User: The site on this DNA-binding protein mixes acidic and basic side chains with hydrophobic patches and exposed backbone. How can a nanobody satisfy such varied chemistry?

The target is: MNQKTLEDVIKTVRVAVVADVCGVSQRAIYKWMDNGKLPRTEYTGETNYAEKIALASNGLFSADAILTIGRNKTTTKKLMGVDS

The starting nanobody is: EVQLVESGGGVVQPGGSLRLSCAASGFTISNYIMYWYRQAAGIERELIASIHNLGTLLYVKSVKGRFTISRDNSENTMYLQMNSLRAEDTGLYYCAKDPRLYDDDDDGDRPQKLYWGQGTLVTVSS

Predicted complex (target, then binder):
């Protein structure tokens, strides 16, 4: 299984654990999964969520791998007016 | 006013143990994520362990199995038990407080500006 979404990562670690380690509500975690990426502050370096999630995974995922998932979301799906 | 006072540092031989304390005032430690960081000379501070509101404990790989973070909510104090100490554990150890309340529903989009203690020195030397 080489294709990982943020949802895959979070469900592997478990939502309640991710919420606890990040200090946010489980509702916030579900929003992150729906968006397929972490909050904006994570990508600017103002928060440290990816590192905490990686540590909670006991090495199954690196922080860089988690961040990379979110950075790839917008590069290939911007297809306006092509399929009409 | 938030205060964090670390204690328990000292000089110890390799293989030895130390217990660090972080006495908190001005807030209730169980409401916030609390951290231990360390800083060796010439290196940026590094996270080594954290304790979270619902009891999750995180450790970096280099200390996992040797260090134990805990807290005593009745004493408003966090601890770091350090066993099997190595020369590379030498450094200034800081406790830190996350500024955000655990129950704040802000989708996690706020900067993490930690509040820091003064640090306590641990020297591991043969």
């Amino acid at each position: 299984m080489n294709q990982k979404t943020l949802e895959d990562v979070i469900k592997t670690v478990r939502v309640a654990v991710v919420a606890d380690v990040c200090g946010v509500s489980q509702r916030a975690i579900y929003k992150w999964m729906d968006n397929g990426k972490l909050p904006r502050t994570e990508y600017t370096g103002e928060t440290n969520y990816a590192e905490k999630i990686a540590l909670a995974s006991n090495g199954l995922f690196s922080a860089d791998a988690i961040l990379t998932i979110g950075r790839n979301k917008t590069t290939t799906k911007k297809l306006m007016g092509v399929d009409s | 006013e938030v205060q964090l006072v670390e204690s328990g540092g000292g000089v110890v031989q390799p293989g030895g143990s130390l217990r660090l304390s972080c006495a908190a005032s001005g807030f209730t430690i169980s409401n916030y994520i609390m951290y231990w960081y360390r800083q060796a000379a010439g290196i940026e501070r590094e996270l080594i362990a954290s304790i979270h509101n619902l009891g999750t404990l995180l450790y970096v790989k280099s200390v996992k199995g040797r260090f134990t973070i805990s807290r005593d909510n009745s004493e408003n104090t966090m601890y770091l038990q350090m066993n099997s100490l190595r020369a590379e554990d030498t450094g200034l150890y800081y406790c830190a407080k996350d500024p955000r309340l655990y129950d704040d529903d802000d989708d996690g989009d706020r900067p993490q500006k930690l509040y820091w203690g003064q640090g306590t020195l641990v020297t591991v030397s043969s």

Expert: The structures here are modelled, and every binding outcome is a prediction drawn from them, not a measurement. Numbering runs sequentially along each chain, without an antibody scheme.

At the start, the binder's CDR2 lies against target D20 and V21, its CDR1 reaches target K52, and its CDR3 spreads across target residues from C22 to Y49.

User: Is the first trial, H52Y with N53R and Y102L, a downgrade from the start?

Expert: Yes, a large predicted downgrade. Originally, binder H52 hydrogen-bonds to the backbone of target D20 and V21, binder N53 bonds to D20, and binder Y102 rests on target G23. The variant cannot be placed reliably, and no single edit can be blamed yet. The start remains the current lead.

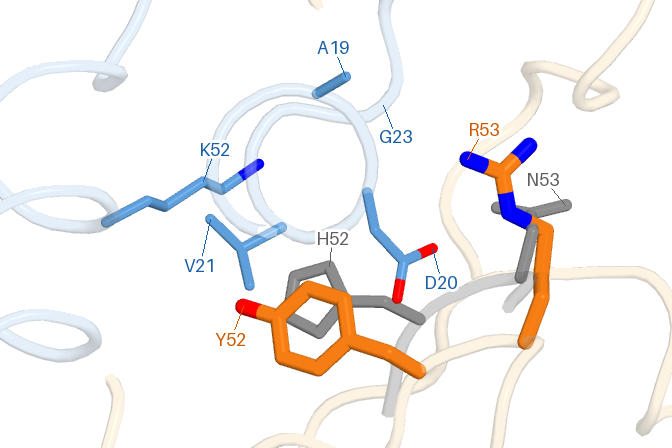
H52Y and N53R near target D20, V21 and K52, with old side chains gray, new ones orange and target residues blue. Dashes in these pictures mark polar contacts in a single prediction; the text follows the consensus of the predictions, so the two can differ.

User: How would binding shift with Q112V?

Expert: It is predicted to strengthen, making this the current lead. Valine keeps this CDR3 position's backbone hydrogen bond with target E46 and its packing on T47, while giving up a bond to N48. Binder D105 also gains contacts with target V24 and S25, so the loop may settle more favorably.

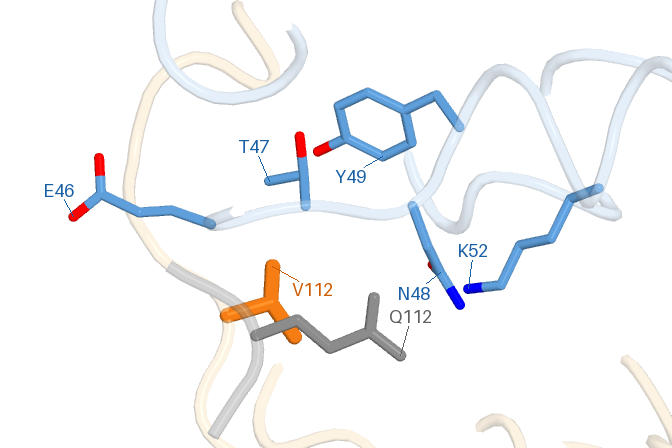
Q112V beside target E46, T47 and N48.

User: Would G108W be an affinity-maturing edit?

Expert: No, predicted affinity erodes sharply. The CDR3 glycine bonds through its backbone to target Y49, whereas tryptophan finds no lasting contact, and binder D105 loses its bonds to target S25. The loop probably cannot accommodate the ring without rearranging.

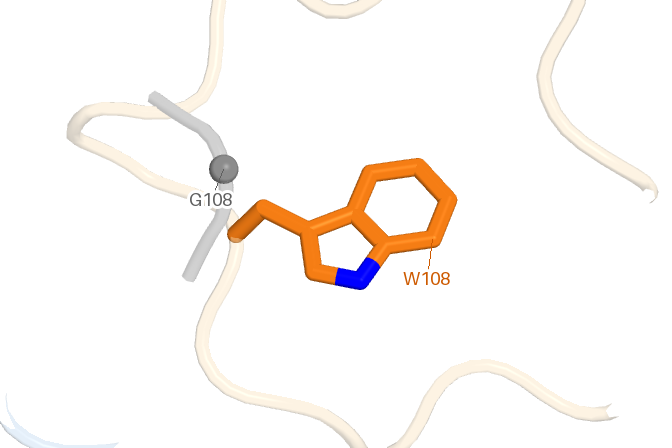
G108W, with the old binder laid onto the new pose and no target residue close enough to draw.

User: Is D106N a gain-of-binding variant?

Expert: No, predicted binding is about neutral, and the edit is not kept. Binder D106 has a salt bridge to target R27 and hydrogen bonds to S25 and K31; asparagine only grazes that region. Binder G108 gains a bond to target T41, but the contacts do not clearly explain why the losses cost so little.

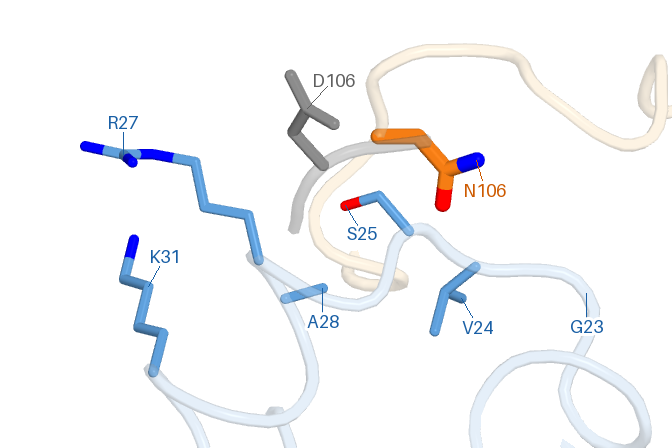
D106N near target S25, R27 and K31.

User: Should H52Y with D98G and R110E count as a downgrade?

Expert: Yes, a steep one in the prediction. In the current lead, binder D98 only brushes target K52, and binder R110 skims target T41 and T47, while H52 is closely engaged. The variant has no dependable pose from which to read new contacts.

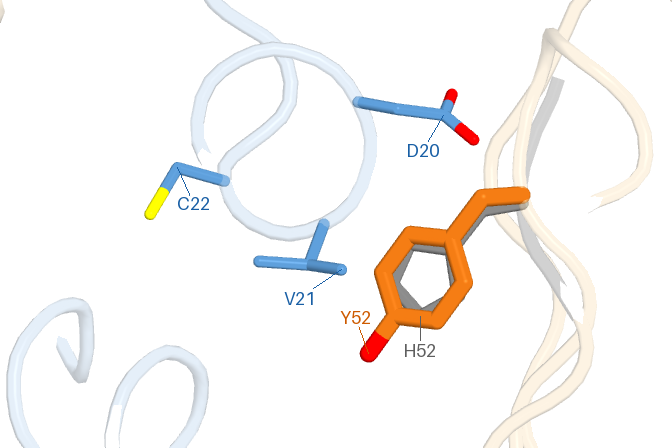
H52Y near target D20, V21 and C22.

User: What happens to binding with H52Y alone?

Expert: It is expected to weaken greatly, again without a trustworthy pose. This edit is therefore enough to do the damage. Histidine fits against target D20 and V21, and the longer tyrosine plausibly cannot sit there in the same way.

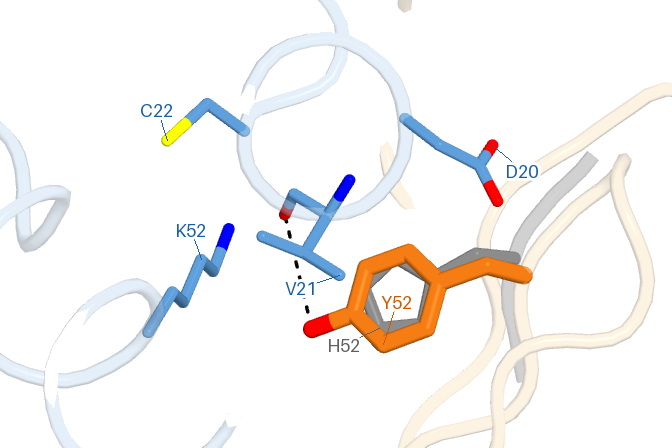
H52Y beside target D20, V21, C22 and K52.

User: Would H52Y, N53K and D106N together mature affinity?

Expert: No, computed affinity falls a long way. Tyrosine packs against target D20 and V21 but lacks histidine's hydrogen bonds. Binder K53 and N106 make only glancing contact, and binder L54, T56 and L58 each lose an interaction, suggesting a loosened CDR2.

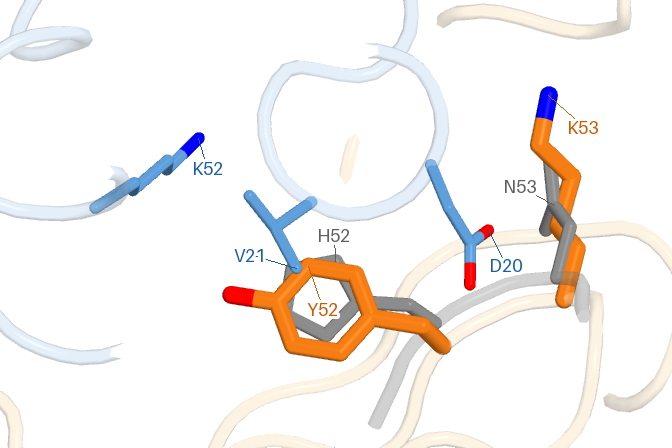
H52Y and N53K near target D20, V21 and K52.

User: Does H52Y with Y102A and V112E gain binding?

Expert: No, it is predicted to lose heavily. Binder Y102 has no stable contact in the current lead, while V112 lies along target E46 and T47. The variant's placement is uncertain, and since H52Y alone is so costly, the other edits cannot be judged.

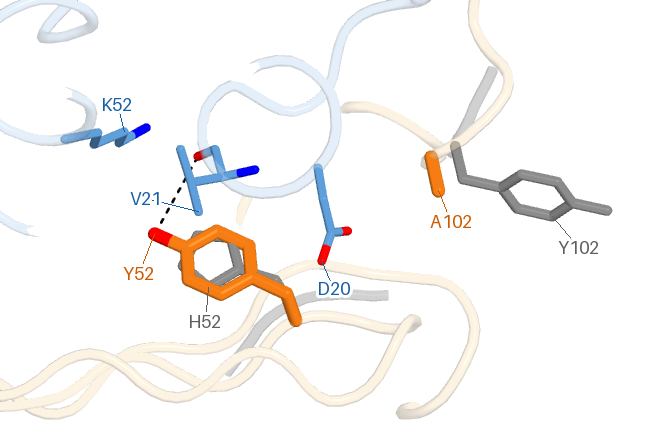
H52Y and Y102A with target D20, V21 and K52.

User: Is N53D a downgrade from the current lead?

Expert: Yes, a major predicted downgrade. The backbone bond to target D20 survives, but the edit puts a negative charge near that aspartate, so repulsion is a likely cause. CDR3 also loses contacts with target G23, V24 and S25.

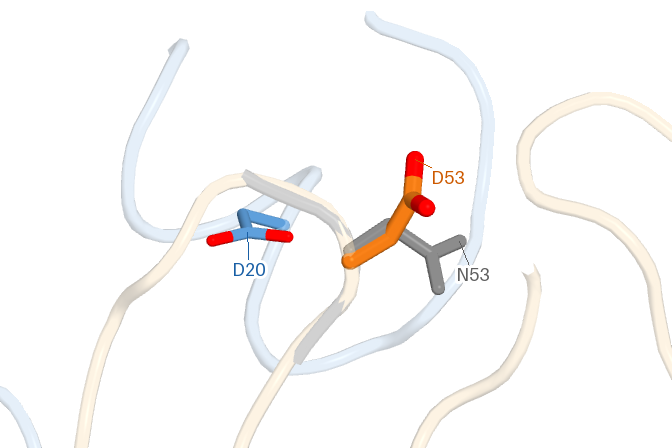
N53D beside target D20.

User: How would binding shift if the binder took on N53R?

Expert: It is predicted to strengthen, and N53R joins Q112V in the current lead. Arginine gives up the backbone bond and only skims target D20, G23 and V24. Elsewhere, binder D104 and D105 engage target R27, and binder D107 packs against target K31, although H52 loses its backbone-directed bonds. Positive charge near D20 may help, which would fit the aspartate result; the earlier basic substitutions here both came with H52Y.

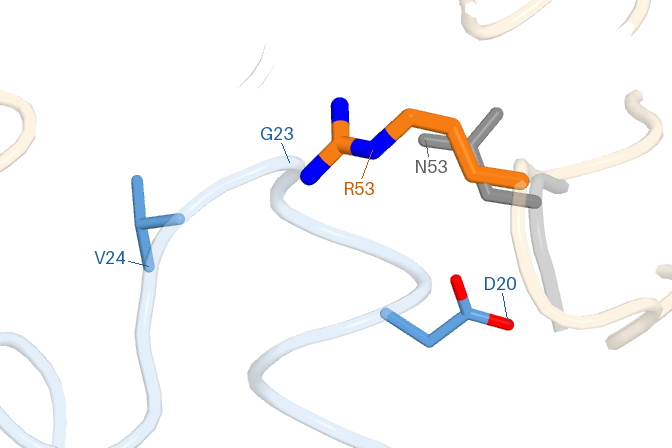
N53R near target D20, G23 and V24.

User: Is G108Y affinity-maturing?

Expert: No, modelled affinity erodes. Tyrosine packs against target V24, W32 and P39, but the backbone bond to Y49 disappears, as does binder D107's salt bridge to target K31. The added packing apparently does not repay those losses.

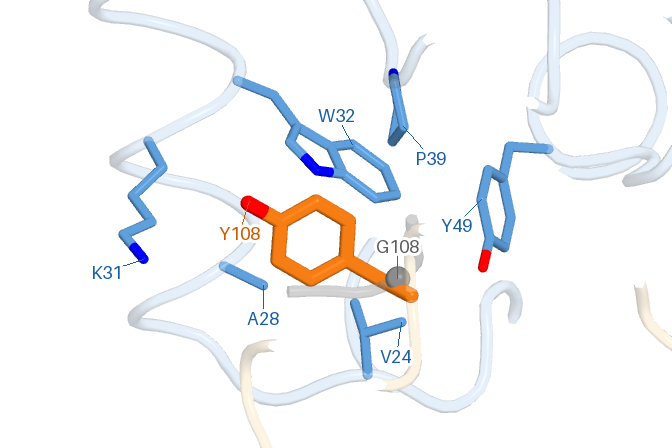
G108Y among target V24, W32, P39 and Y49.

User: Should G108L be considered a gain of binding?

Expert: No, it brings a large predicted loss. Leucine touches target V24 and W32 but sacrifices the same links to Y49 and K31. With tryptophan, tyrosine and leucine all behind, glycine's small size or backbone freedom seems important.

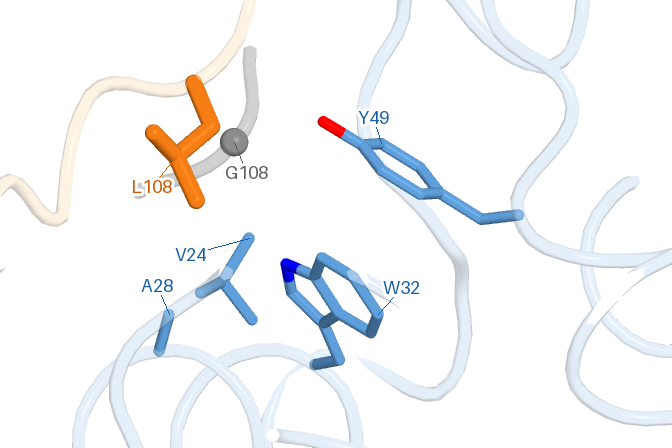
G108L among target V24, W32 and Y49.

User: Would T56R be a downgrade?

Expert: Yes, the prediction is a downgrade. Threonine hydrogen-bonds to target D20 through both backbone and side chain. Arginine substitutes a salt bridge and reaches target V17, but binder H52 and L54 each lose a contact with D20. The compact hydrogen-bond network probably suits this spot better than a long charged chain.

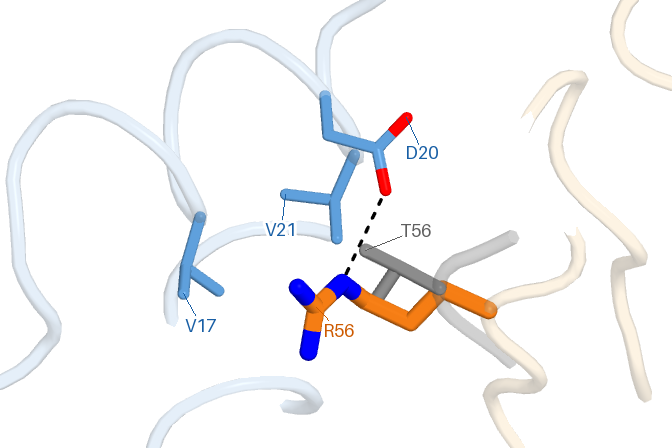
T56R beside target V17, D20 and V21.

User: Which way would L54I move binding?

Expert: It is expected to weaken. Isoleucine retains leucine's backbone bond and packing with target D20, while distant binder P111 and V112 lose packing on target T41 and T47. The local contacts do not explain this result.

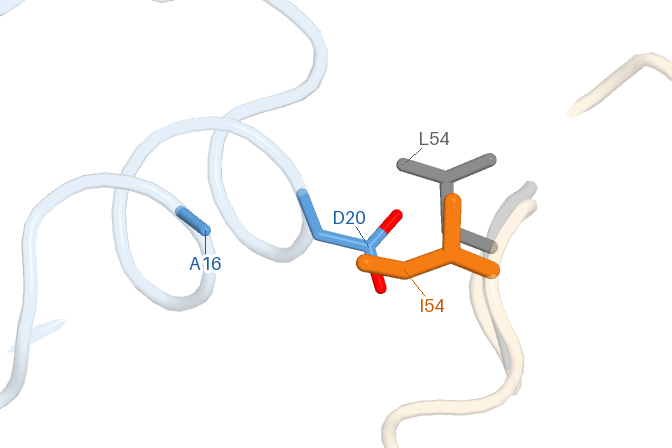
L54I near target A16 and D20.

User: Would Y35D, D104E and D105Y together mature affinity?

Expert: Yes, predicted affinity matures, and all three enter the current lead. In CDR1, D35 replaces tyrosine's hydrogen bond to target K52 with a salt bridge, and binder L47 and H52 also gain contacts with that lysine. Binder E104 keeps a backbone bond to target S25 but not R27, while binder Y105 trades a salt bridge with R27 for packing. Charge pairing at K52 may contribute, but this trial isolates no edit.

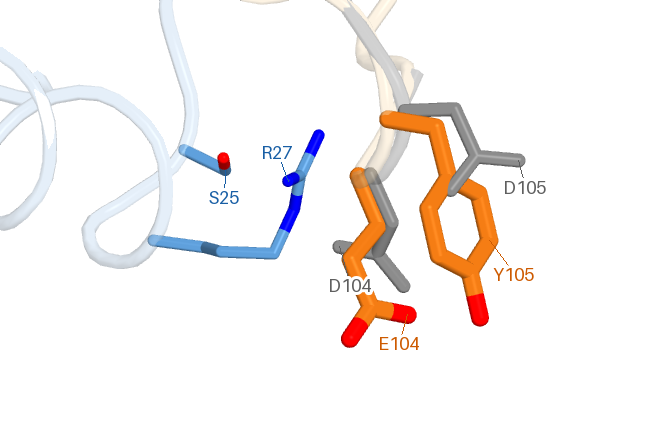
D104E and D105Y beside target S25 and R27.

User: Is D35I with G55S and R100G a gain-of-binding variant?

Expert: No, computed binding drops severely. Isoleucine forfeits the salt bridge to target K52, and glycine removes binder R100's hydrogen bonds to target C22 and Y49. Binder position 55 only brushes target D20 either way. Losing these polar anchors probably matters, though their shares cannot be separated.

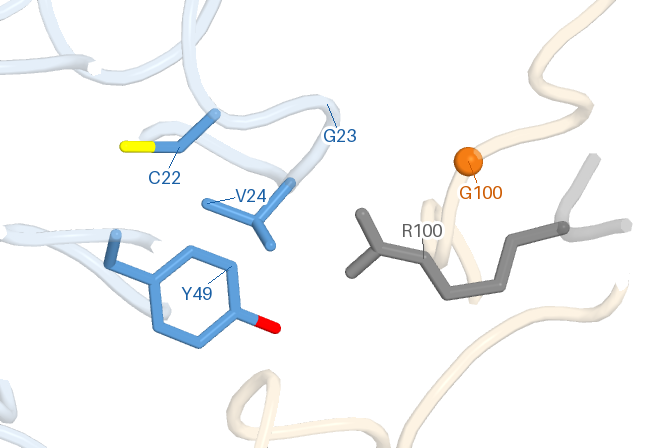
R100G near target C22, G23 and Y49.

User: Is H52Y with T56I and R110E a downgrade?

Expert: Yes, a large one is predicted, and no reliable pose emerges. In the current lead, binder H52 bonds to target V21 and K52, binder T56 bonds to target D20, and R110 is peripheral. Isoleucine lacks threonine's hydroxyl, but H52Y could account for the drop by itself.

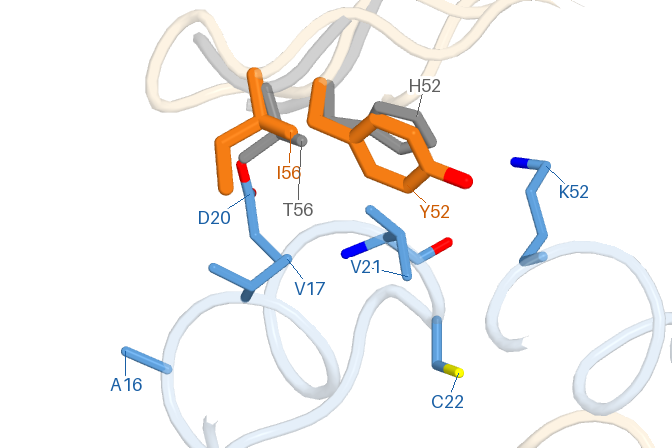
H52Y and T56I, laid onto the earlier design's pose, near target D20, V21 and K52.

User: Which design is best overall?

Expert: The one carrying Y35D, N53R, D104E, D105Y and Q112V. It is predicted to bind far better than the start, with a confidently modelled interface.

Its sequence is: EVQLVESGGGVVQPGGSLRLSCAASGFTISNYIMDWYRQAAGIERELIASIHRLGTLLYVKSVKGRFTISRDNSENTMYLQMNSLRAEDTGLYYCAKDPRLYDEYDDGDRPVKLYWGQGTLVTVSS

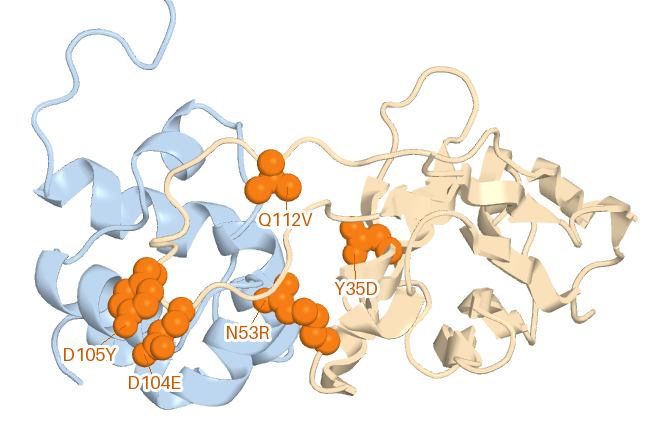
The final complex, with the target pale blue, the binder pale orange and side chains that differ from the start as orange spheres.

User: What does this target want from a binder?

Expert: The predictions favor a closely fitted CDR2 around target D20 and V21, with histidine at binder position 52, arginine at 53, leucine at 54 and threonine at 56. Binder L58 and V60 add hydrophobic contact around target L55, though neither is varied here.

They also favor acidic binder D35 facing target K52, aromatic Y105 against target R27, and basic R100 bonding to target C22 and Y49, although that evidence comes from combined edits. Further along CDR3, the preferred design pairs acidic D107 with target R27 and K31, keeps glycine at 108, and places valine at 112 beside target E46.

On the binder, the predictions argue against tyrosine at 52, aspartate at 53, isoleucine at 54, arginine at 56 and bulky side chains at 108, even where these offer new contacts.